Nanobody mutations against the flagellar protein FliT

The target, FliT from Clostridium gasigenes: MNLREILEKYKSVSLDLIKEIREEANTEELMKKRQQLLNKIVEIDLSKEEKIKIGKEFDILNLEKEVKEVIEEEQRKVKEEIRKITMKKQANRGYGANLNSINFFNTKV

The starting nanobody, numbered sequentially along the chain: QVQLVESGGGLVQAGGSLRLSCAASGFKNPLGIIYWYRQAPGKEREWVAAIAIMLFQLEYADSVKGRFTISRDNAKNTVYLQMNSLKPEDTAVYYCYVTYFFAYWGQGTQVTVSA

Backbone model:
């Protein structure tokens, strides 16, 4: 249960998450696994300097940047779909159903 | 759940300094990364800096490198943006931002740098 082993898993889960988001698959399990690995990082008893060194070794900032970009792209798609539903609702008169079927990206944890 | 509150903005003369804070509250799980963004009047939001909190990884936009420093409180999910050598072009509303399970923005804090 060392930091490198945790970060290997974190990178693998993050790459799978990026793929699943782009394929618009269900991402809930991967996001939970990713959070569980973050929780384990908190428990690691290493110096700040050692965590910095190992974090750079795994290129964590660029990994997180890619995850962020994919989440934001998916959120833009969901927001646009909501806008289209709202515009159709206005055009169809009397349409009142909330068709928001957006997944994990719009719910609070 | 997660709530972000920025503070520390204000009016400062060119060459001066300000320290912004981003306090994350209501969280039960550690945050991975906190970002600073800013938005000048009439412009789109732009990224300024980022910190991967758990691993202390830092990154800065080229326009602020060497002048701005991002850091965190060792015991808390509070992140700071120390802004030195401020220029009028740094005038903007500054936001903190996270992507956890979804995107959260703070309310913003105004920074005004007078010539």

None of these binders was made or assayed, and every structure and outcome is a computed prediction.

Candidate 1 changed CDR1 leucine 31 to lysine. The leucine had no steady contact with the target. This binder was predicted to bind far less avidly than the template (the best design so far, here the starting nanobody). It could not be placed reliably on FliT, and the contacts did not explain why.

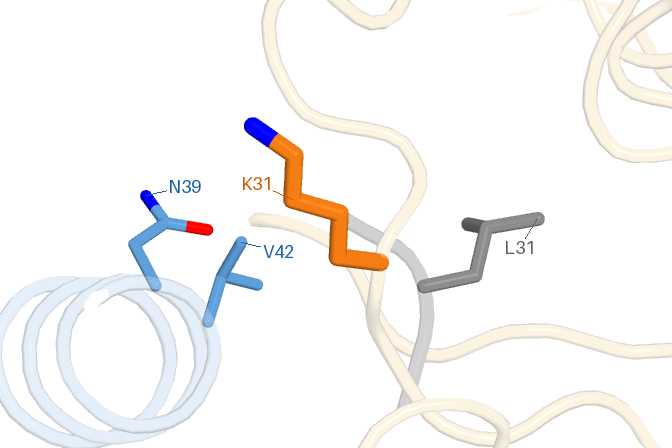
Leucine 31 to lysine, with the old side chain gray, the new one orange, and target Asn39 and Val42 blue. Each close-up shows one of several predicted models, with close polar atoms joined by dashes; the text counts only contacts that most of the models share.

Candidate 2 changed CDR2 phenylalanine 56 to aspartate and CDR3 phenylalanine 102 to asparagine. The first ring had rested on target Lys48, Lys51 and Ile52, the second on target Lys108. Carrying both, the binder was expected to attach less firmly. Its position was uncertain, and either mutation could have been responsible.

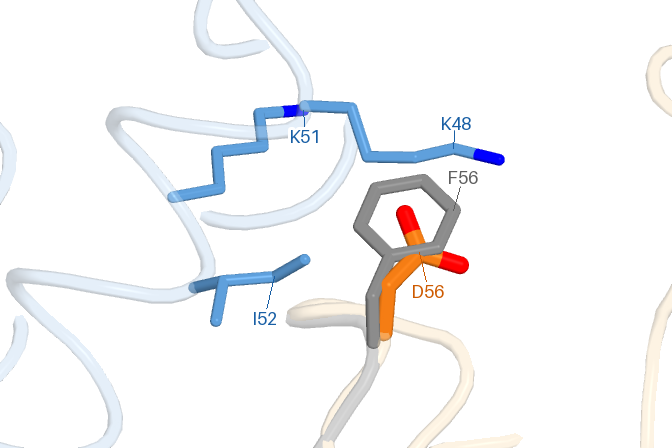
Phenylalanine 56 to aspartate, beside target Lys48, Lys51 and Ile52.

Candidate 3 revisited those rings, changing phenylalanine 56 to isoleucine and phenylalanine 102 to tyrosine. Here the prediction was much looser binding than the template's. No dependable complex emerged, so keeping one site hydrophobic and the other aromatic was apparently not enough.

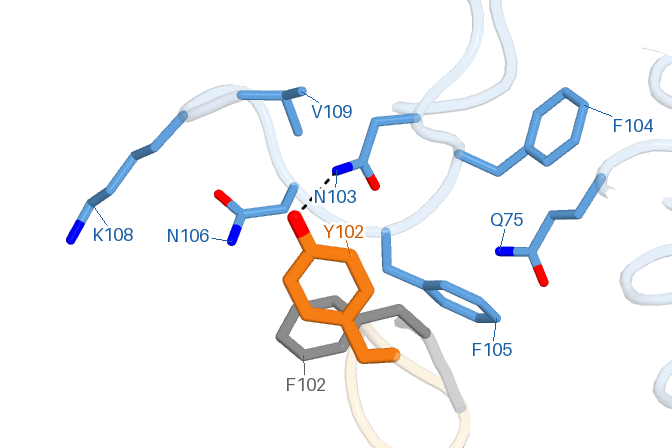
Phenylalanine 102 to tyrosine, near target Gln75 and the stretch from Asn103 to Val109.

Candidate 4 changed CDR2 leucine 55 and glutamine 57 both to tryptophan. The leucine had nestled among target Leu3, Leu7, Ile41, Lys51, Gly55 and Ile60. The glutamine had hydrogen-bonded to the backbone of target Ile52 and Lys56 and touched Gly55, Lys56 and Leu61. Modelled binding was far less avid, with no settled pose. Two bulky rings may have overfilled the space between the target's helices.

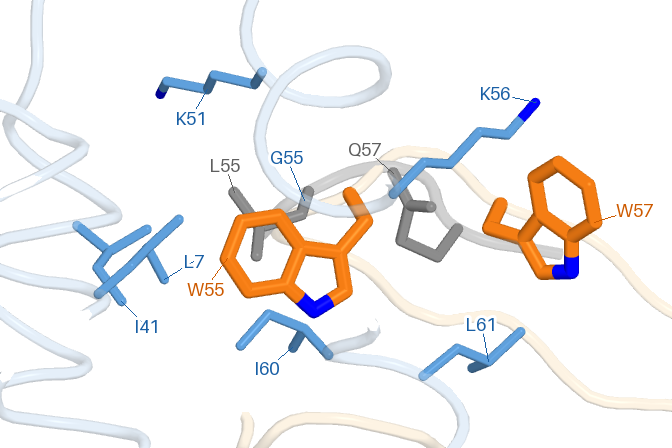
Leucine 55 and glutamine 57 to tryptophan, among target Leu7, Ile41, Gly55, Ile60 and Leu61.

Candidate 5 changed tyrosine 100 to leucine and phenylalanine 102 to isoleucine in CDR3. The tyrosine had only grazed target Gln35 and Ile71, while the phenylalanine lay against Lys108. Carrying these, the binder was expected to hold much less firmly. Its placement was unclear; one or both rings may have helped shape the loop.

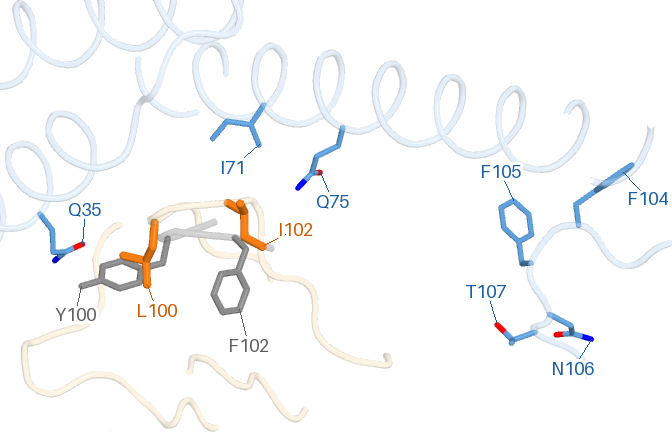
Tyrosine 100 to leucine and phenylalanine 102 to isoleucine, near target Gln35, Ile71, Gln75 and Phe104.

Candidate 6 changed only glutamine 57, the binder's link to the backbone of target Ile52 and Lys56, to valine. The calculation indicated far looser binding and gave no trustworthy pose. Valine, short and branched near the backbone, perhaps gave up the hydrogen bonds without reaching far enough to replace them with packing.

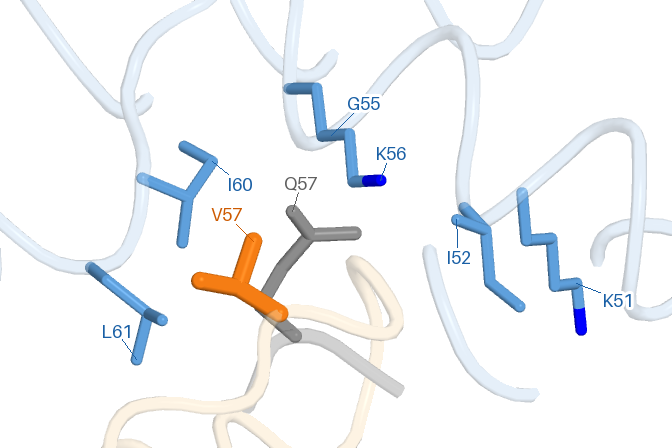
Glutamine 57 to valine, laid onto the template's pose beside target Ile52, Gly55, Lys56 and Leu61.

Candidate 7 changed phenylalanine 56 to glycine and CDR3 tyrosine 97 to aspartate. The phenylalanine had covered target Lys48, Lys51 and Ile52; the tyrosine had leaned on Lys68 and hydrogen-bonded to Glu72. This binder was predicted to bind far less avidly and could not be positioned with confidence. Glycine might have loosened CDR2, or aspartate might have repelled target Glu72.

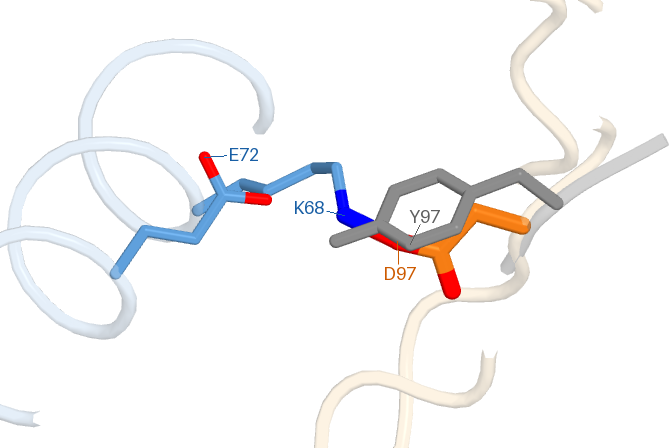
Tyrosine 97 to aspartate, beside target Lys68 and Glu72.

Candidate 8 changed CDR3 tyrosine 104, which lay against target Lys108, to asparagine. With this mutation, the binder was expected to attach much less firmly, and its pose was unresolved. A small amide probably could not replace the ring's broad surface, whether against the lysine or within the nanobody.

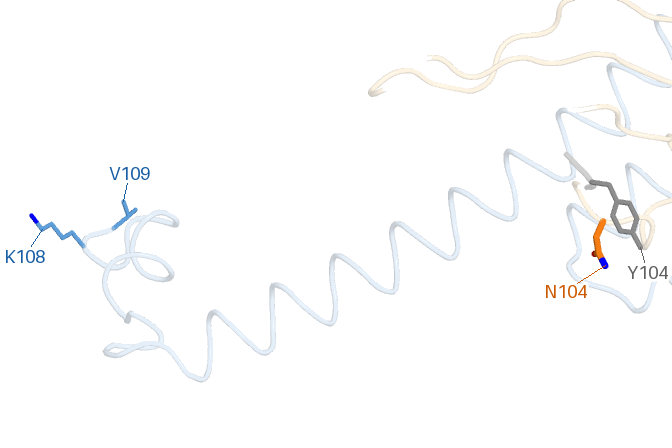
Tyrosine 104 to asparagine, beside target Lys108 and Val109.

Candidate 9 changed CDR1 glycine 32 to threonine and leucine 55 to serine. The glycine had brushed target Leu38, and the leucine had filled the patch around Leu3, Leu7 and Ile60. For this pair, computed binding was far looser, with no clear docking. Serine would leave that greasy patch poorly covered, though the threonine could also have strained CDR1.

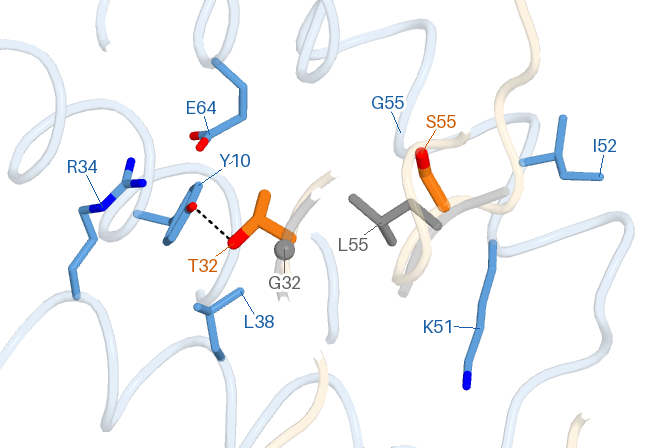
Glycine 32 to threonine and leucine 55 to serine, with target Tyr10, Leu38, Lys51 and Gly55.

Candidate 10 changed threonine 99 to lysine and phenylalanine 101 to tyrosine in CDR3. The threonine had lightly touched target Lys68, and the phenylalanine had pressed on Met31. The binder was predicted to bind far less avidly and found no reliable position. Like charges near target Lys68, or a hydroxyl beside Met31, were possible causes.

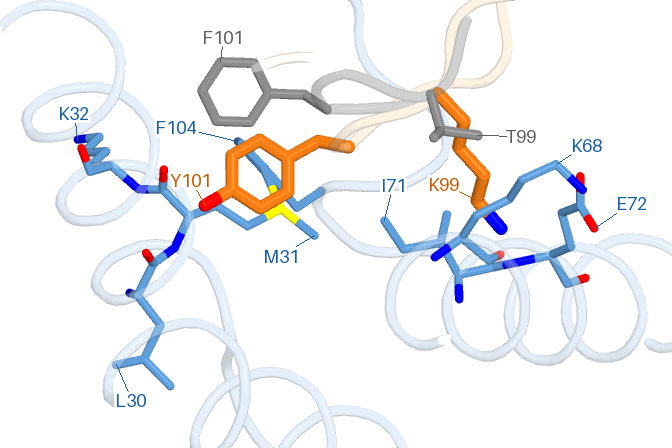
Threonine 99 to lysine and phenylalanine 101 to tyrosine, laid onto the template's pose near target Met31, Lys68 and Ile71.

Candidate 11 changed tyrosine 104, the neighbor of target Lys108, to glutamine. Carrying it, the binder was expected to attach far less firmly, again without a convincing pose. The longer amide did not help where asparagine had failed, suggesting that the ring mattered. The starting design was still the template.

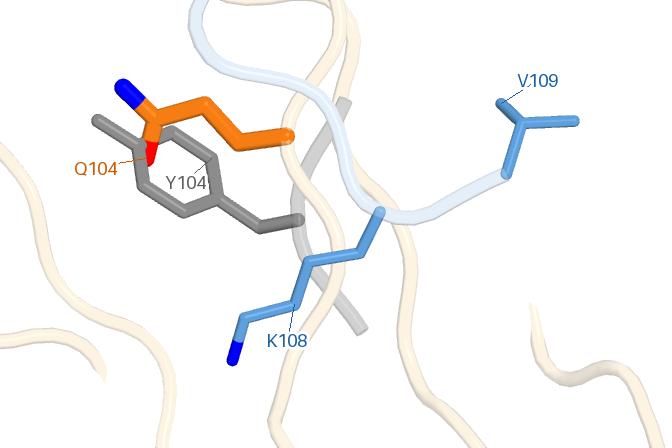
Tyrosine 104 to glutamine, beside target Lys108 and Val109.

Candidate 12 changed CDR2 alanine 52 to phenylalanine and phenylalanine 56 to aspartate. The alanine had scarcely reached target Leu61, while the phenylalanine met Lys48, Lys51 and Ile52. Predicted binding was tighter, and this became the template, with both mutations carried forward. The binder's Phe52 settled among target Tyr10, Leu38, Ile60 and Glu64, while its Asp56 stayed against target Lys48 and Ile52. The ring plausibly filled a largely hydrophobic hollow, and the acid may have suited the nearby lysines, but neither mutation was tried alone.

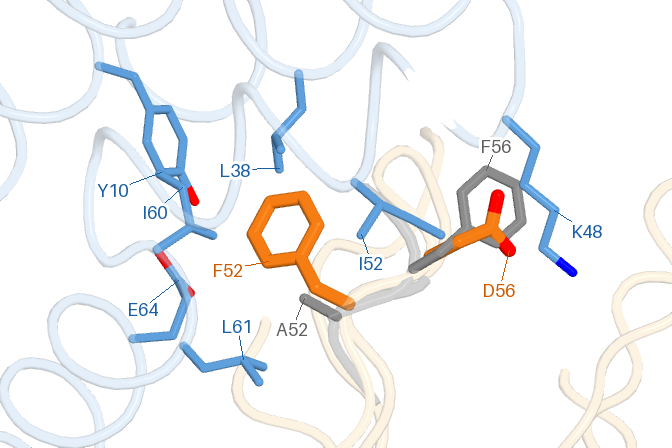
Alanine 52 to phenylalanine and phenylalanine 56 to aspartate, with target Tyr10, Leu38, Lys48, Ile52, Ile60 and Glu64.

Candidate 13 tried leucine 31 to lysine on the new template, where the leucine still lacked a steady target contact. The binder was predicted to bind far less avidly, and its placement was uncertain. Seeing this in both backgrounds suggested that the leucine supported CDR1 itself, or that a positive charge was unwelcome there.

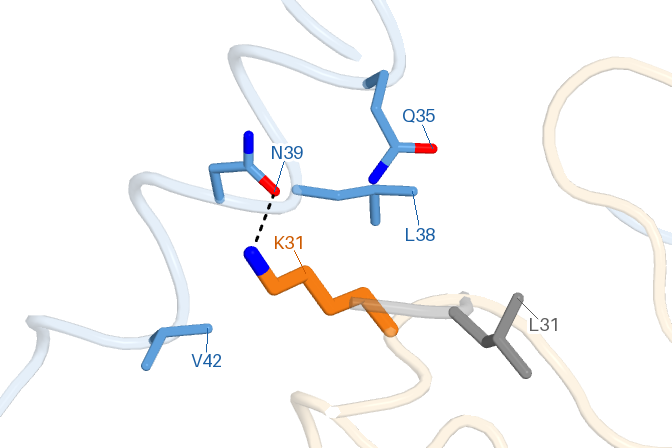
Leucine 31 to lysine, near target Gln35, Leu38, Asn39 and Val42.

Candidate 14 changed glycine 32 to tryptophan and tyrosine 35 to aspartate in CDR1. The glycine had skimmed target Leu38, and the tyrosine had rested on Lys68. Carrying both, the binder was expected to attach much less firmly. Yet its Trp32 met target Gln35 and Leu38, and its Asp35 formed a salt bridge with target Lys68. Elsewhere, binder Phe52 exchanged target Tyr10 for Leu61, binder Pro30 left target Val42, and binder Glu59 lost a salt bridge to target Lys65. The new contacts may have come at the cost of the surrounding fit.

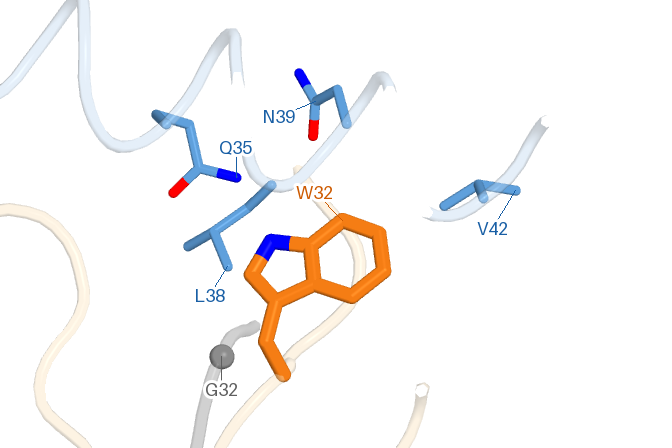
Glycine 32 to tryptophan, beside target Gln35, Leu38, Asn39 and Val42.

Candidate 15 changed glutamine 57 to arginine. In this template, the glutamine still bonded to the target backbone and touched Ile52, Gly55, Lys56 and Leu61. The prediction was far looser binding, with no credible pose. A long, positive side chain probably fitted badly between target Lys56 and its hydrophobic neighbors.

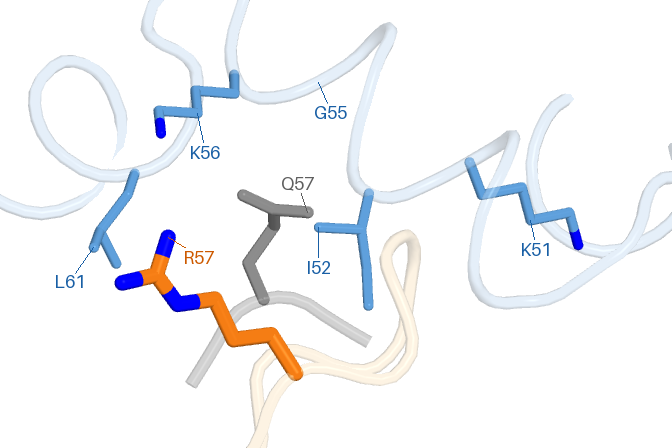
Glutamine 57 to arginine, among target Lys51, Ile52, Gly55, Lys56 and Leu61.

Candidate 16 changed phenylalanine 52 to leucine and aspartate 56 to arginine. The ring had occupied the hollow at target Tyr10, Leu38, Ile60 and Glu64, and the aspartate had adjoined Lys48 and Ile52. This binder was predicted to bind far less avidly and could not be docked dependably. Leucine may have underfilled the hollow, or arginine may have repelled target Lys48.

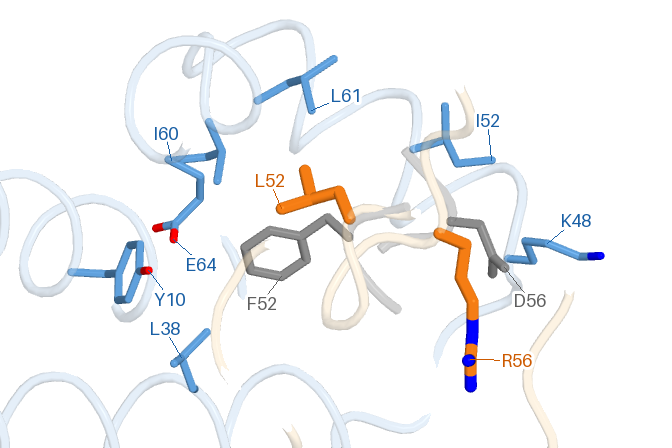
Phenylalanine 52 to leucine and aspartate 56 to arginine, with target Tyr10, Leu38, Lys48, Ile52 and Ile60.

Candidate 17 changed glutamine 57, with its hydrogen bonds to the backbone of target Ile52 and Lys56, to leucine. Carrying it, the binder was expected to attach more firmly, and it became the template. The leucine lay against target Ile52, Gly55, Ile60 and Leu61. Elsewhere, binder Tyr97 added packing against target Glu72, and binder Glu59 lost its salt bridge to target Lys65. Leucine, longer than valine and uncharged unlike arginine, seemingly buried enough hydrophobic surface to repay the lost hydrogen bonds.

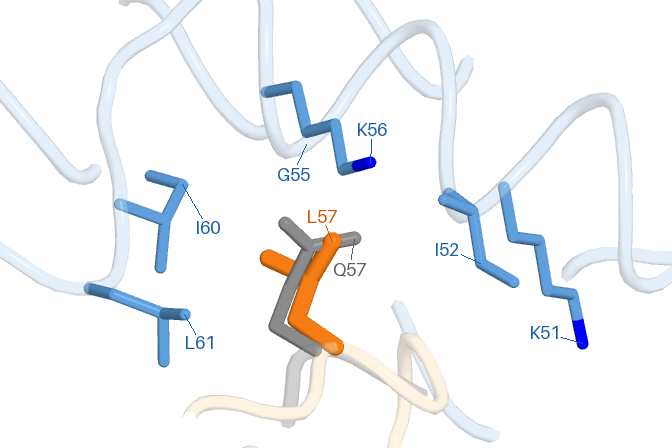
Glutamine 57 to leucine, among target Ile52, Gly55, Lys56, Ile60 and Leu61.

The best design overall was candidate 17, carrying alanine 52 to phenylalanine, phenylalanine 56 to aspartate and glutamine 57 to leucine. It was predicted to bind far better than the starting nanobody, although confidence in its interface was only moderate.

Its sequence: QVQLVESGGGLVQAGGSLRLSCAASGFKNPLGIIYWYRQAPGKEREWVAAIFIMLDLLEYADSVKGRFTISRDNAKNTVYLQMNSLKPEDTAVYYCYVTYFFAYWGQGTQVTVSA

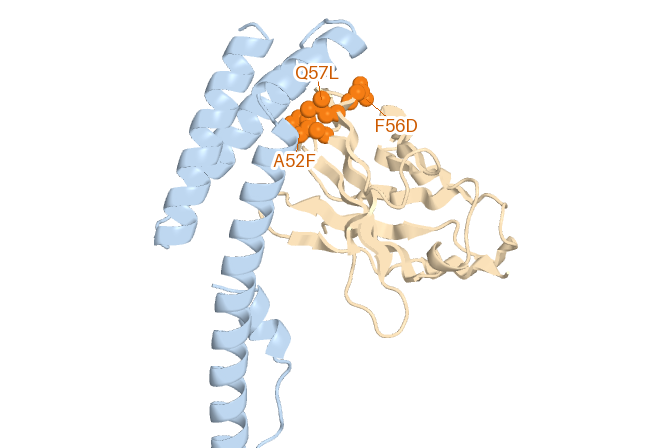
The final complex, with the target pale blue, the binder pale orange and the mutated side chains as orange spheres.

The predictions favored a binder whose CDR2 filled FliT's hydrophobic surface with well-sized side chains: Phe52 against target Tyr10, Leu38 and Ile60, Met54 against Ile41 and Val42, Leu55 against Leu3, Leu7 and Ile60, and Leu57 against Ile52, Ile60 and Leu61. Binder position 56, beside target Lys48, accepted aspartate in company with Phe52. Around this core, the binder's Asn29 and Pro30 held target Gln35 and Asn39, its tyrosines 35, 37 and 97 gathered around target Lys68, with Tyr97 also bonding to Glu72, and its Phe101 covered target Met31.

The clearest things to avoid, seen as single mutations, were lysine at binder position 31, valine or arginine at 57, and asparagine or glutamine at 104. Paired mutations also argued, less directly, against much larger or smaller residues at 55 and against replacing Gly32 or the CDR3 rings. Overall, the predictions favored snug hydrophobic packing, even at the price of hydrogen bonds, and gave no support to adding positive charge near this lysine-rich surface.